The target is a bacterial methyltransferase, or possibly one domain of it: MGSDSLYQAIWAVVATVPPGWVTTYGEVARRLERCGSRQVGYALSALEAGSDIPWHRVVNRLGEISPRSQGDDHHQRERLEEEGVLFDGRGRIDLERYRWELGWESGRGERR

The starting binder is a nanobody of 112 residues: EVQLVESGGGLVQAGGSLRLSCVASGIGAGLNVAAWYRQPPGNERDWVATIVGSYLIYADSVKGRFTVSRDNAKNTLYLQMNSLEPEDTATYYCWDQRHSIWGQGTLVTVSS

Folding the sequences together gives this model.
């Protein structure tokens, strides 16, 4: 019961990230102030195939996509590239450029 | 093909109210994971509110003033904006996650 509510909250926060931007597991956890990065990972892993939640926009603190889920990192990269997100030569996303600010200051001009 | 059309924007005095509509048309339109964003003049697009199924989440700057609702029979997402402030001046956009589409936007100007 409580874990369903937490997963819903995690999914809703992730859903706020617009196309062309990313967030991190840690940023999602900090926005909620009641879970850790690992729990964010679990909630995203619990999504059904074909989910509308934009899990592909969540990356680690180094800007790396997950190597997990049956070698599915190529699909995550493709979805992000279709949204205009660029990867460097090491397969990392420049978080200074692409990280979306998750809401504690939203409704104001952007802060990078 | 799904399209989103926002309407209801206009000029309003500070303290006033407006109701924005986002009508989704086309087969499969449902706005199940959907959002309102706004782009103030000369600034980047900011998140305002998101609906995930029946779960609602708001940017801190609009909590208590803005309310999202959805009318499934009309495939319409609403944004009720009360106690408007000049800082709310922006083009407001509807986003549907499933189809990865934006509406064309509707301009809200709040004068002092």
């Amino acid at each position: 019961m409580g874990s369903d509510s937490l997963y819903q909250a995690i999914w809703a926060v992730v859903a706020t990230v617009p196309p062309g931007w990313v967030t991190t597991y840690g940023e999602v956890a900090r926005r909620l102030e009641r879970c850790g990065s690992r729990q964010v990972g679990y909630a995203l892993s619990a999504l059904e195939a074909g989910s509308d939640i934009p899990w592909h926009r969540v990356v680690n603190r180094l800007g790396e996509i997950s190597p997990r889920s049956q070698g599915d990192d190529h699909h995550q990269r493709e979805r992000l590239e279709e949204e205009g997100v660029l990867f460097d030569g090491r397969g990392r996303i420049d978080l200074e450029r692409y990280r979306w600010e998750l809401g504690w200051e939203s409704g104001r001009g952007e802060r990078r | 093909e799904v399209q989103l059309v926002e309407s209801g924007g206009g000029l309003v005095q500070a303290g006033g109210s407006l109701r924005l509509s986002c009508v989704a048309s086309g087969i499969g339109a449902g706005l199940n994971v959907a959002a309102w964003y706004r782009q103030p003049p000369g600034n980047e697009r900011d998140w305002v509110a998101t609906i995930v199924g029946s779960y609602l989440i708001y940017a801190d700057s609009v909590k208590g003033r803005f309310t999202v609702s959805r009318d499934n029979a009309k495939n319409t997402l609403y944004l009720q904006m009360n106690s408007l402030e000049p800082e709310d001046t922006a083009t407001y956009y509807c986003w549907d996650q499933r189809h990865s589409i934006w509406g064309q936007g509707t301009l809200v100007t709040v004068s002092s």

Residues are numbered sequentially along each chain, not by an antibody scheme. The structures and binding outcomes that follow all come from computation, and none has been measured.

The site on the target includes a helical face running from Gln8 to Thr16, the adjoining loop with Pro18 and Pro19, and a stretch from Asp52 to Arg57. At the start, the nanobody's CDR2 lies along the helix, its framework residues Tyr37, Trp47 and Trp102 cover the helix end and the prolines, and CDR1 and CDR3 both reach the target's Asp52. Every mutation is made in the nanobody, on the running best, which is initially the starting design.

What happens when CDR2 receives Thr50→Asp and Ile57→Thr? The result is a large predicted loss. Originally, Thr50 rests against the target's Ala15 and Ile57 against its Ala12, but the variant cannot be placed reliably on the target. A charge beside alanine's methyl group may be costly, as may trimming a nonpolar side chain.

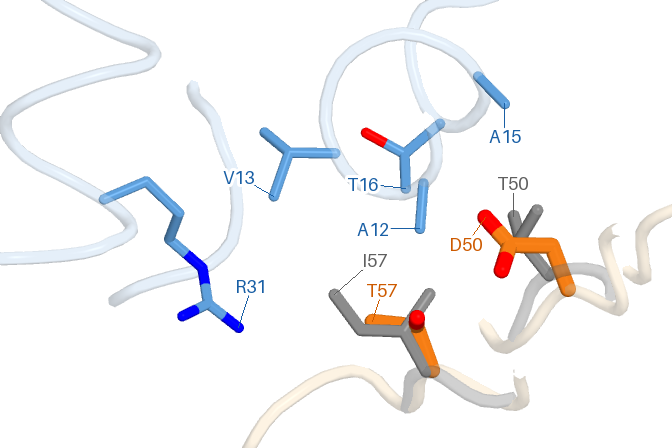
Thr50→Asp and Ile57→Thr overlaid on the earlier pose near the target's Ala12, Ala15 and Thr16, with old side chains gray, new ones orange and target residues blue. These views use one predicted model apiece and draw its polar contacts as dashes; the text goes by what most predictions agree on, which may be fewer bonds.

How does Thr50→Ile fare together with Tyr55→His, also in CDR2? Predicted binding falls sharply. Tyr55 spans the target's Gln8, Ala9 and Ala12, and the variant has no dependable binding position. Histidine offers a smaller, more polar ring, while isoleucine may crowd the target's Ala15. Either could be responsible.

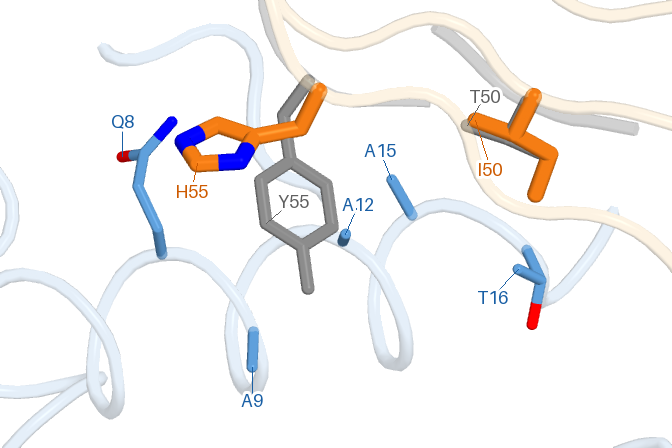
Tyr55→His and Thr50→Ile overlaid on the earlier pose, with the target's Gln8, Ala9, Ala12 and Ala15.

What about Val52→Thr with Tyr55→Ile in the same loop? This trial gives a large predicted loss. Val52 touches both Ala12 and Ile53 of the target, and after the mutations the placement is uncertain. Threonine keeps valine's shape but brings a hydroxyl into a nonpolar spot, and isoleucine lacks tyrosine's broad ring, so both plausibly weaken the fit.

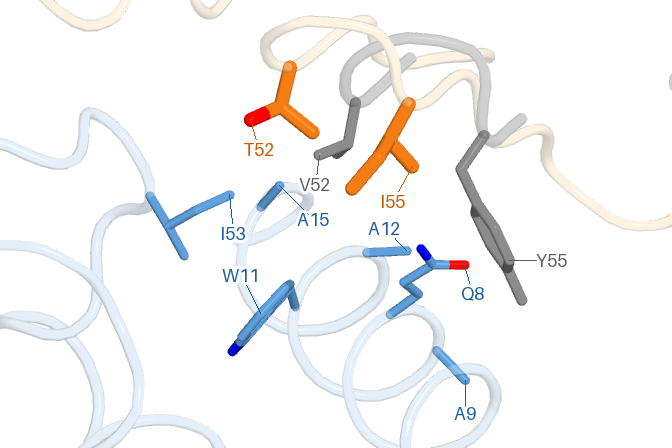
Tyr55→Ile and Val52→Thr beside the target's Gln8, Ala9, Ala12 and Ile53.

What comes of Ala29→Pro in CDR1 and Ser100→Arg in CDR3? They bring a predicted gain, and the variant becomes the running best. Neither original residue steadily touches the target, nor does Pro29, but the long, positive Arg100 forms a salt bridge with the target's Glu82. That bridge may help, and proline may stiffen its loop; the trial cannot separate the two.

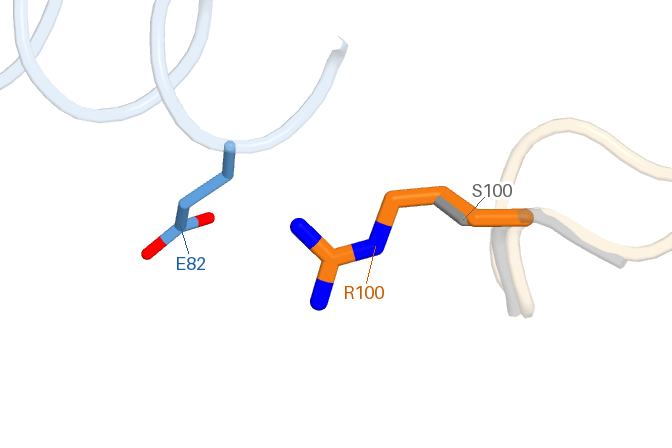
Ser100→Arg and the target's Glu82.

How does the new running best respond to Val33→Asn in CDR1 and Gln97→Ile in CDR3? It suffers a large predicted loss. Asn33 hydrogen-bonds to the target's Asp52, which valine simply leaned against. Ile97 also meets Asp52, giving up glutamine's contact with the target's Pro54 and its hydrogen bond to Arg57. The nanobody shifts, pulling Tyr37 from the target's Pro18, Thr50 from Ala15 and Trp95 from Pro19. The new hydrogen bond apparently cannot repay all that.

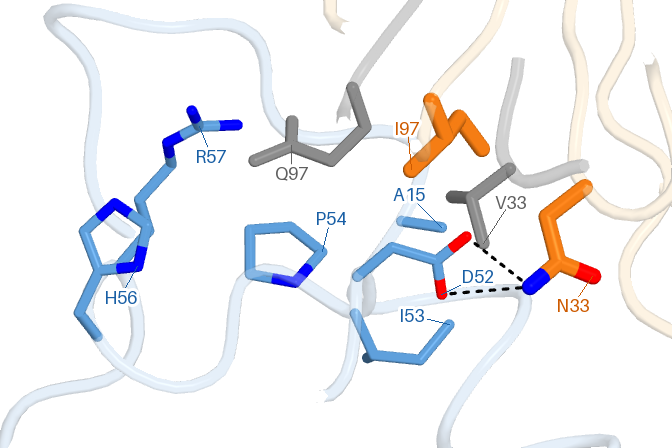
Gln97→Ile and Val33→Asn near the target's Asp52, Pro54 and Arg57.

Where do Val33→Tyr and Tyr55→Phe lead? To a large predicted loss, with no trustworthy arrangement of the complex. Tyrosine may be too bulky for valine's place beside the target's Asp52. Phenylalanine keeps the ring that lay on the target's helix and drops only the hydroxyl, but its individual effect is unknown.

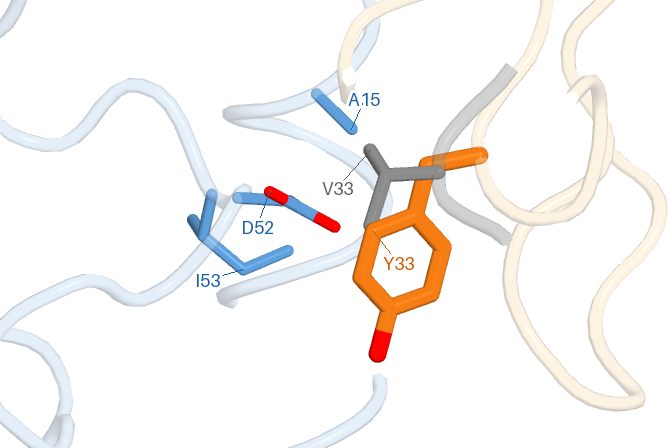
Val33→Tyr with the target's Ala15, Asp52 and Ile53.

What is the effect of Thr50→Ser combined with Arg100→Ser? The pair produces a predicted loss. Lacking threonine's methyl group, Ser50 leaves the target's Ala15 and only grazes Thr16, while the nanobody's Val52 loses touch with the target's Ile53. The salt bridge to the target's Glu82 also disappears, so looser packing and the missing charge could both contribute.

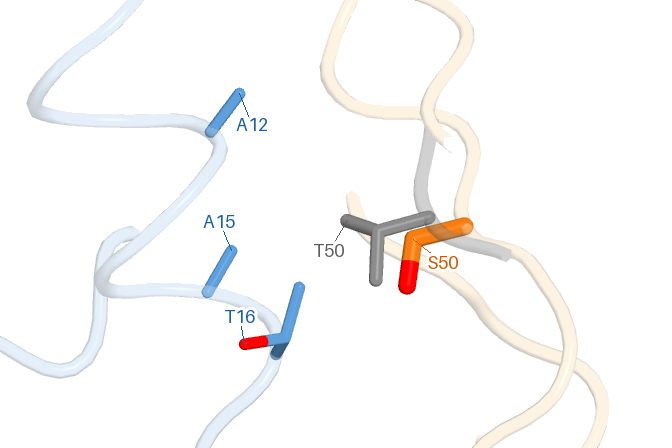
Thr50→Ser beside the target's Ala12, Ala15 and Thr16.

How do Ile57→Gln and Arg100→Lys compare with the running best? The predicted loss is large, and the variant's position is unresolved. In the running best, Ile57 only brushes the target's Ala12, Val13 and Thr16, a mostly nonpolar patch that may not suit an amide. Lysine retains the charge that paired with the target's Glu82, so these contacts hardly explain so steep a drop.

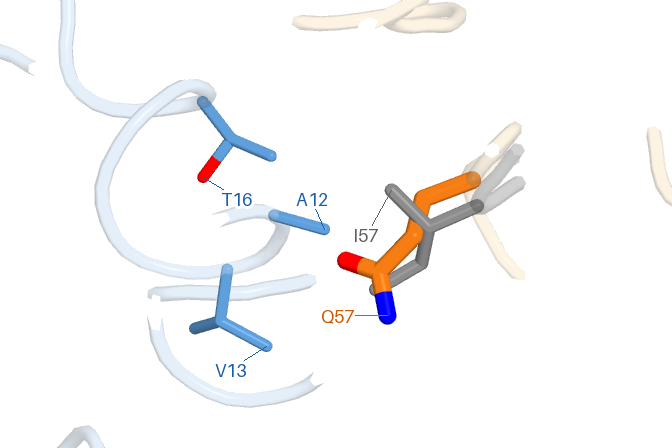
Ile57→Gln near the target's Ala12, Val13 and Thr16.

And if Tyr55→His is paired with Ile57→Val? A large predicted loss follows, and no reliable pose emerges. Both side chains shrink, which could reduce coverage of the target's helix around Ala12. Histidine at 55 has now appeared in losses with different partners, which casts suspicion on it without isolating it.

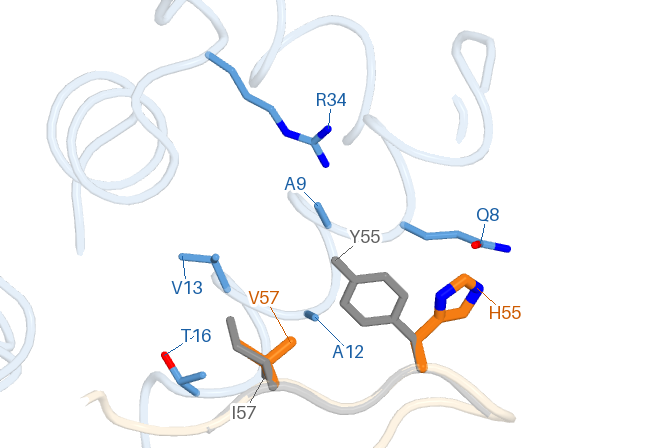
Tyr55→His and Ile57→Val overlaid on the earlier pose, with the target's Gln8, Ala9, Ala12 and Val13.

What do Thr50→Asn and Tyr58→Arg do in CDR2? They cause a large predicted loss and leave the docking uncertain. Asparagine puts a polar amide where threonine met the target's Ala15. Tyr58 makes glancing contact with the target's Arg31, so an arginine there might be repelled.

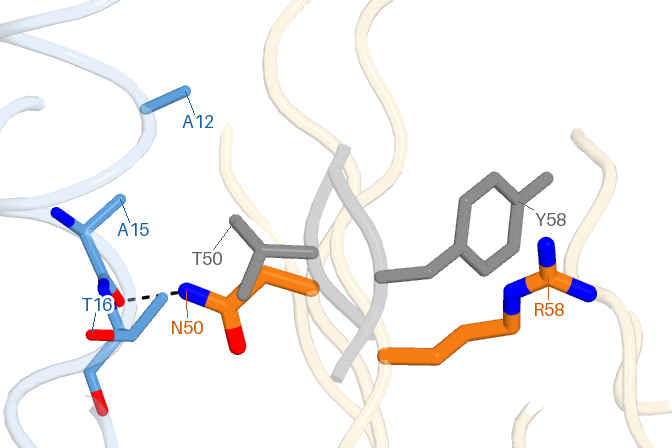
Thr50→Asn and Tyr58→Arg, with the target's Ala12, Ala15 and Thr16.

How does Tyr58→Arg behave alongside Tyr55→Val? This combination is also a large predicted loss, with no convincing placement. Valine is probably too short to cover the target's Gln8, Ala9 and Ala12 as tyrosine does. The possible repulsion from the target's Arg31 remains too, so the blame cannot be assigned.

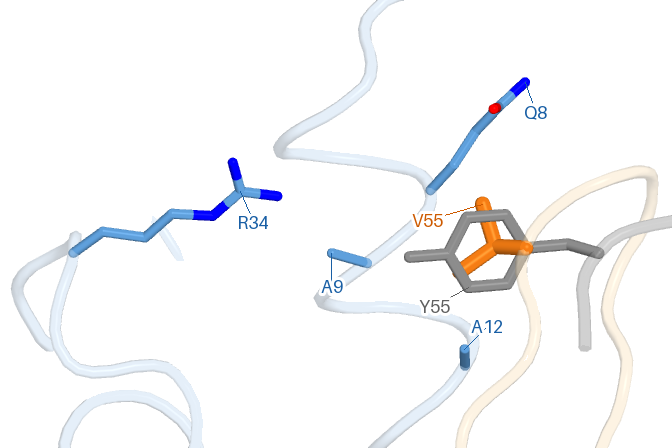
Tyr55→Val beside the target's Gln8, Ala9 and Ala12.

What follows from Val33→Asn with Thr50→Ala? Predicted binding drops steeply, and the nanobody finds no well-defined position. Alanine may leave a gap against the target's Ala15, while asparagine changes the shape and polarity of the side chain facing its Asp52. Larger, smaller and charged replacements for Thr50 have all accompanied losses, suggesting a close fit there.

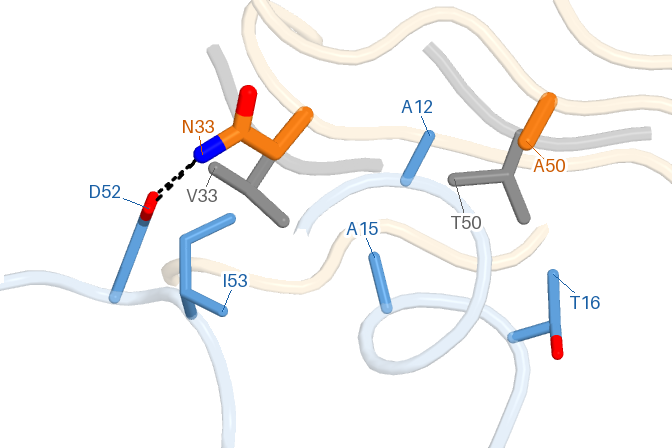
Val33→Asn and Thr50→Ala near the target's Ala15, Asp52 and Ile53.

What about Ser54→Asp in CDR2 and His99→Asn in CDR3? They yield a predicted gain and join the running best. Neither position holds a steady contact with the target before or after, so contacts do not explain the result. A change in loop shape or longer-range electrostatics is possible.

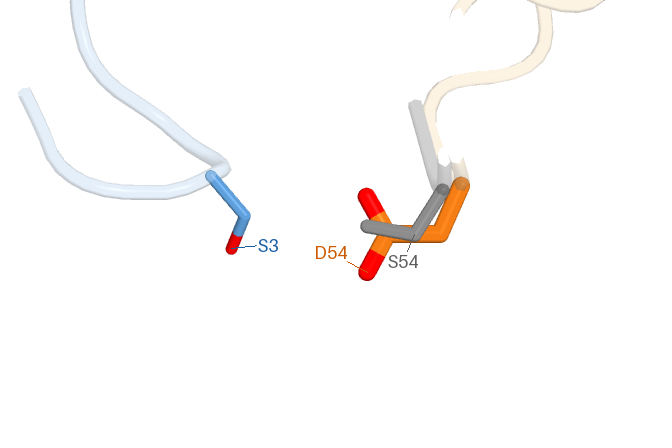
Ser54→Asp and the target's Ser3.

How does this design take Gly30→Asn in CDR1 with Gln97→Glu? The outcome is a predicted gain, and both are carried forward. Position 30 has no lasting target contact in either form. Glu97 preserves the contact with the target's Pro54 and turns the hydrogen bond to Arg57 into a salt bridge, though it also sits near the target's negative Glu83. The attraction plausibly outweighs the repulsion, but Asn30 may contribute indirectly.

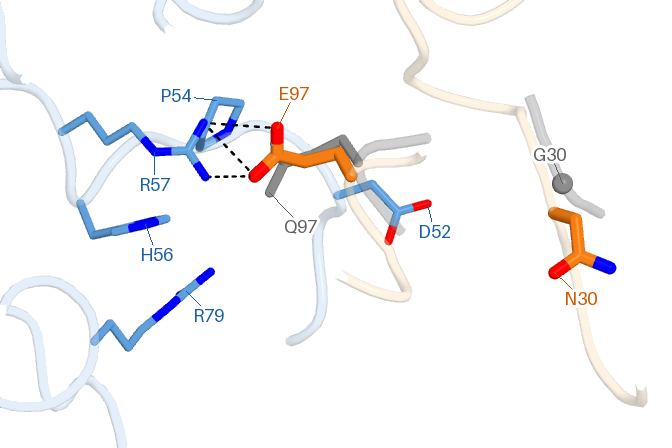
Gln97→Glu and Gly30→Asn, with the target's Asp52, Pro54 and Arg57.

What happens with Glu97→Thr and Arg100→Lys in CDR3? There is a large predicted loss, and the pose becomes unreliable. Short, neutral threonine cannot keep the salt bridge to the target's Arg57. Arg100 no longer has a steady target contact in the running best, making position 97 the likelier cause, although Lys100 has accompanied a large loss before.

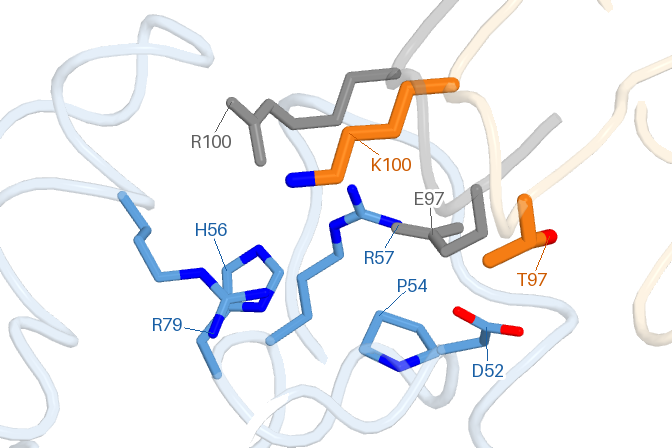
Glu97→Thr and Arg100→Lys, with the target's Pro54, His56 and Arg57.

How do Leu56→Glu and Ile57→Asn play out in CDR2? They amount to a large predicted loss. Position 56 makes no steady target contact either way. Asn57 settles against the target's Thr16, whereas isoleucine skimmed Ala12, Val13, Thr16 and Arg31. The nanobody moves: Tyr37 loses its hydrogen bond to the target's Thr16 backbone, and Val52 parts from the target's Ala12 and Ile53. These lightly engaged positions may help hold the loop in place.

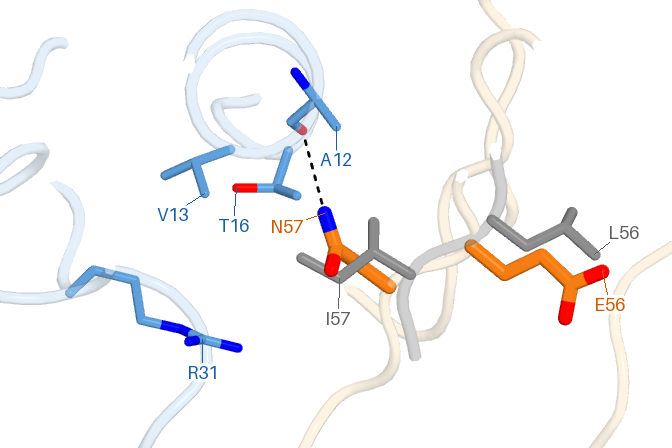
Ile57→Asn and Leu56→Glu near the target's Ala12, Val13, Thr16 and Arg31.

What results from Trp95→Lys and Glu97→Met in CDR3? The prediction is a large loss, with the binding arrangement left in doubt. Lysine removes the flat ring lying against the target's Pro19, and methionine cannot form a salt bridge with its Arg57. Both mutations also make the loop more positive near that arginine, which may add to the cost.

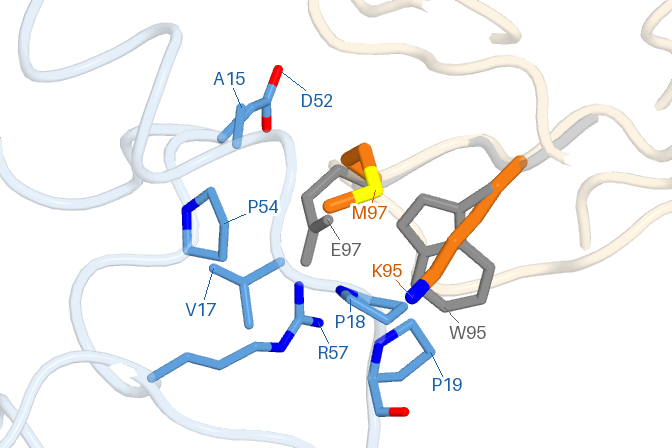
Glu97→Met and Trp95→Lys overlaid on the earlier pose, with the target's Pro19, Pro54 and Arg57.

The best design overall carries Ala29→Pro, Gly30→Asn, Ser54→Asp, Gln97→Glu, His99→Asn and Ser100→Arg. It shows a large predicted gain over the start, and its interface is modelled with confidence.

Its sequence is: EVQLVESGGGLVQAGGSLRLSCVASGIGPNLNVAAWYRQPPGNERDWVATIVGDYLIYADSVKGRFTVSRDNAKNTLYLQMNSLEPEDTATYYCWDERNRIWGQGTLVTVSS

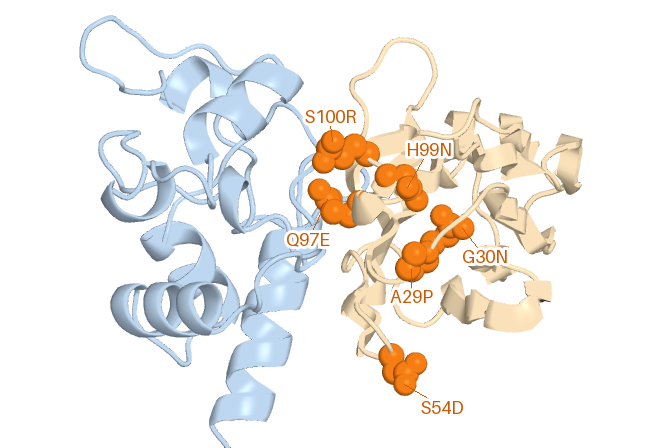
The whole final complex, with the target pale blue, the binder pale orange and the side chains that differ from the start as orange spheres.

What does this target want from a binder? Along its helix, the predictions favor keeping the nanobody's close-fitting CDR2: aromatic Tyr55 across the target's Gln8, Ala9 and Ala12, nonpolar Val52 against Ala12 and Ile53, and compact Thr50 against Ala15, with Ile57 alongside. The favored design also keeps aromatic side chains around the target's Thr16, Pro18 and Pro19. The nanobody supplies Tyr37, Trp47, Trp95 and Trp102 there, with Tyr37 hydrogen-bonding to the target's Thr16 backbone.

At the charged part of the site, the predictions favor opposite charges: the nanobody's Glu97 facing the target's Arg57, and its Arg98 facing the target's Asp52, with small Val33 beside that aspartate. The Arg100 bridge to the target's Glu82 does not persist, so it is a doubtful anchor.

The predictions disfavor shrinking Tyr55 or Trp95, adding polarity at 52 or 57, replacing Val33 or Thr50, putting arginine at 58, and using a side chain at 97 that cannot pair with the target's Arg57. Because mutations come in pairs throughout, these are patterns rather than isolated effects. The predicted gains all come from leaving the nonpolar and aromatic contacts intact while adjusting the loop positions around them.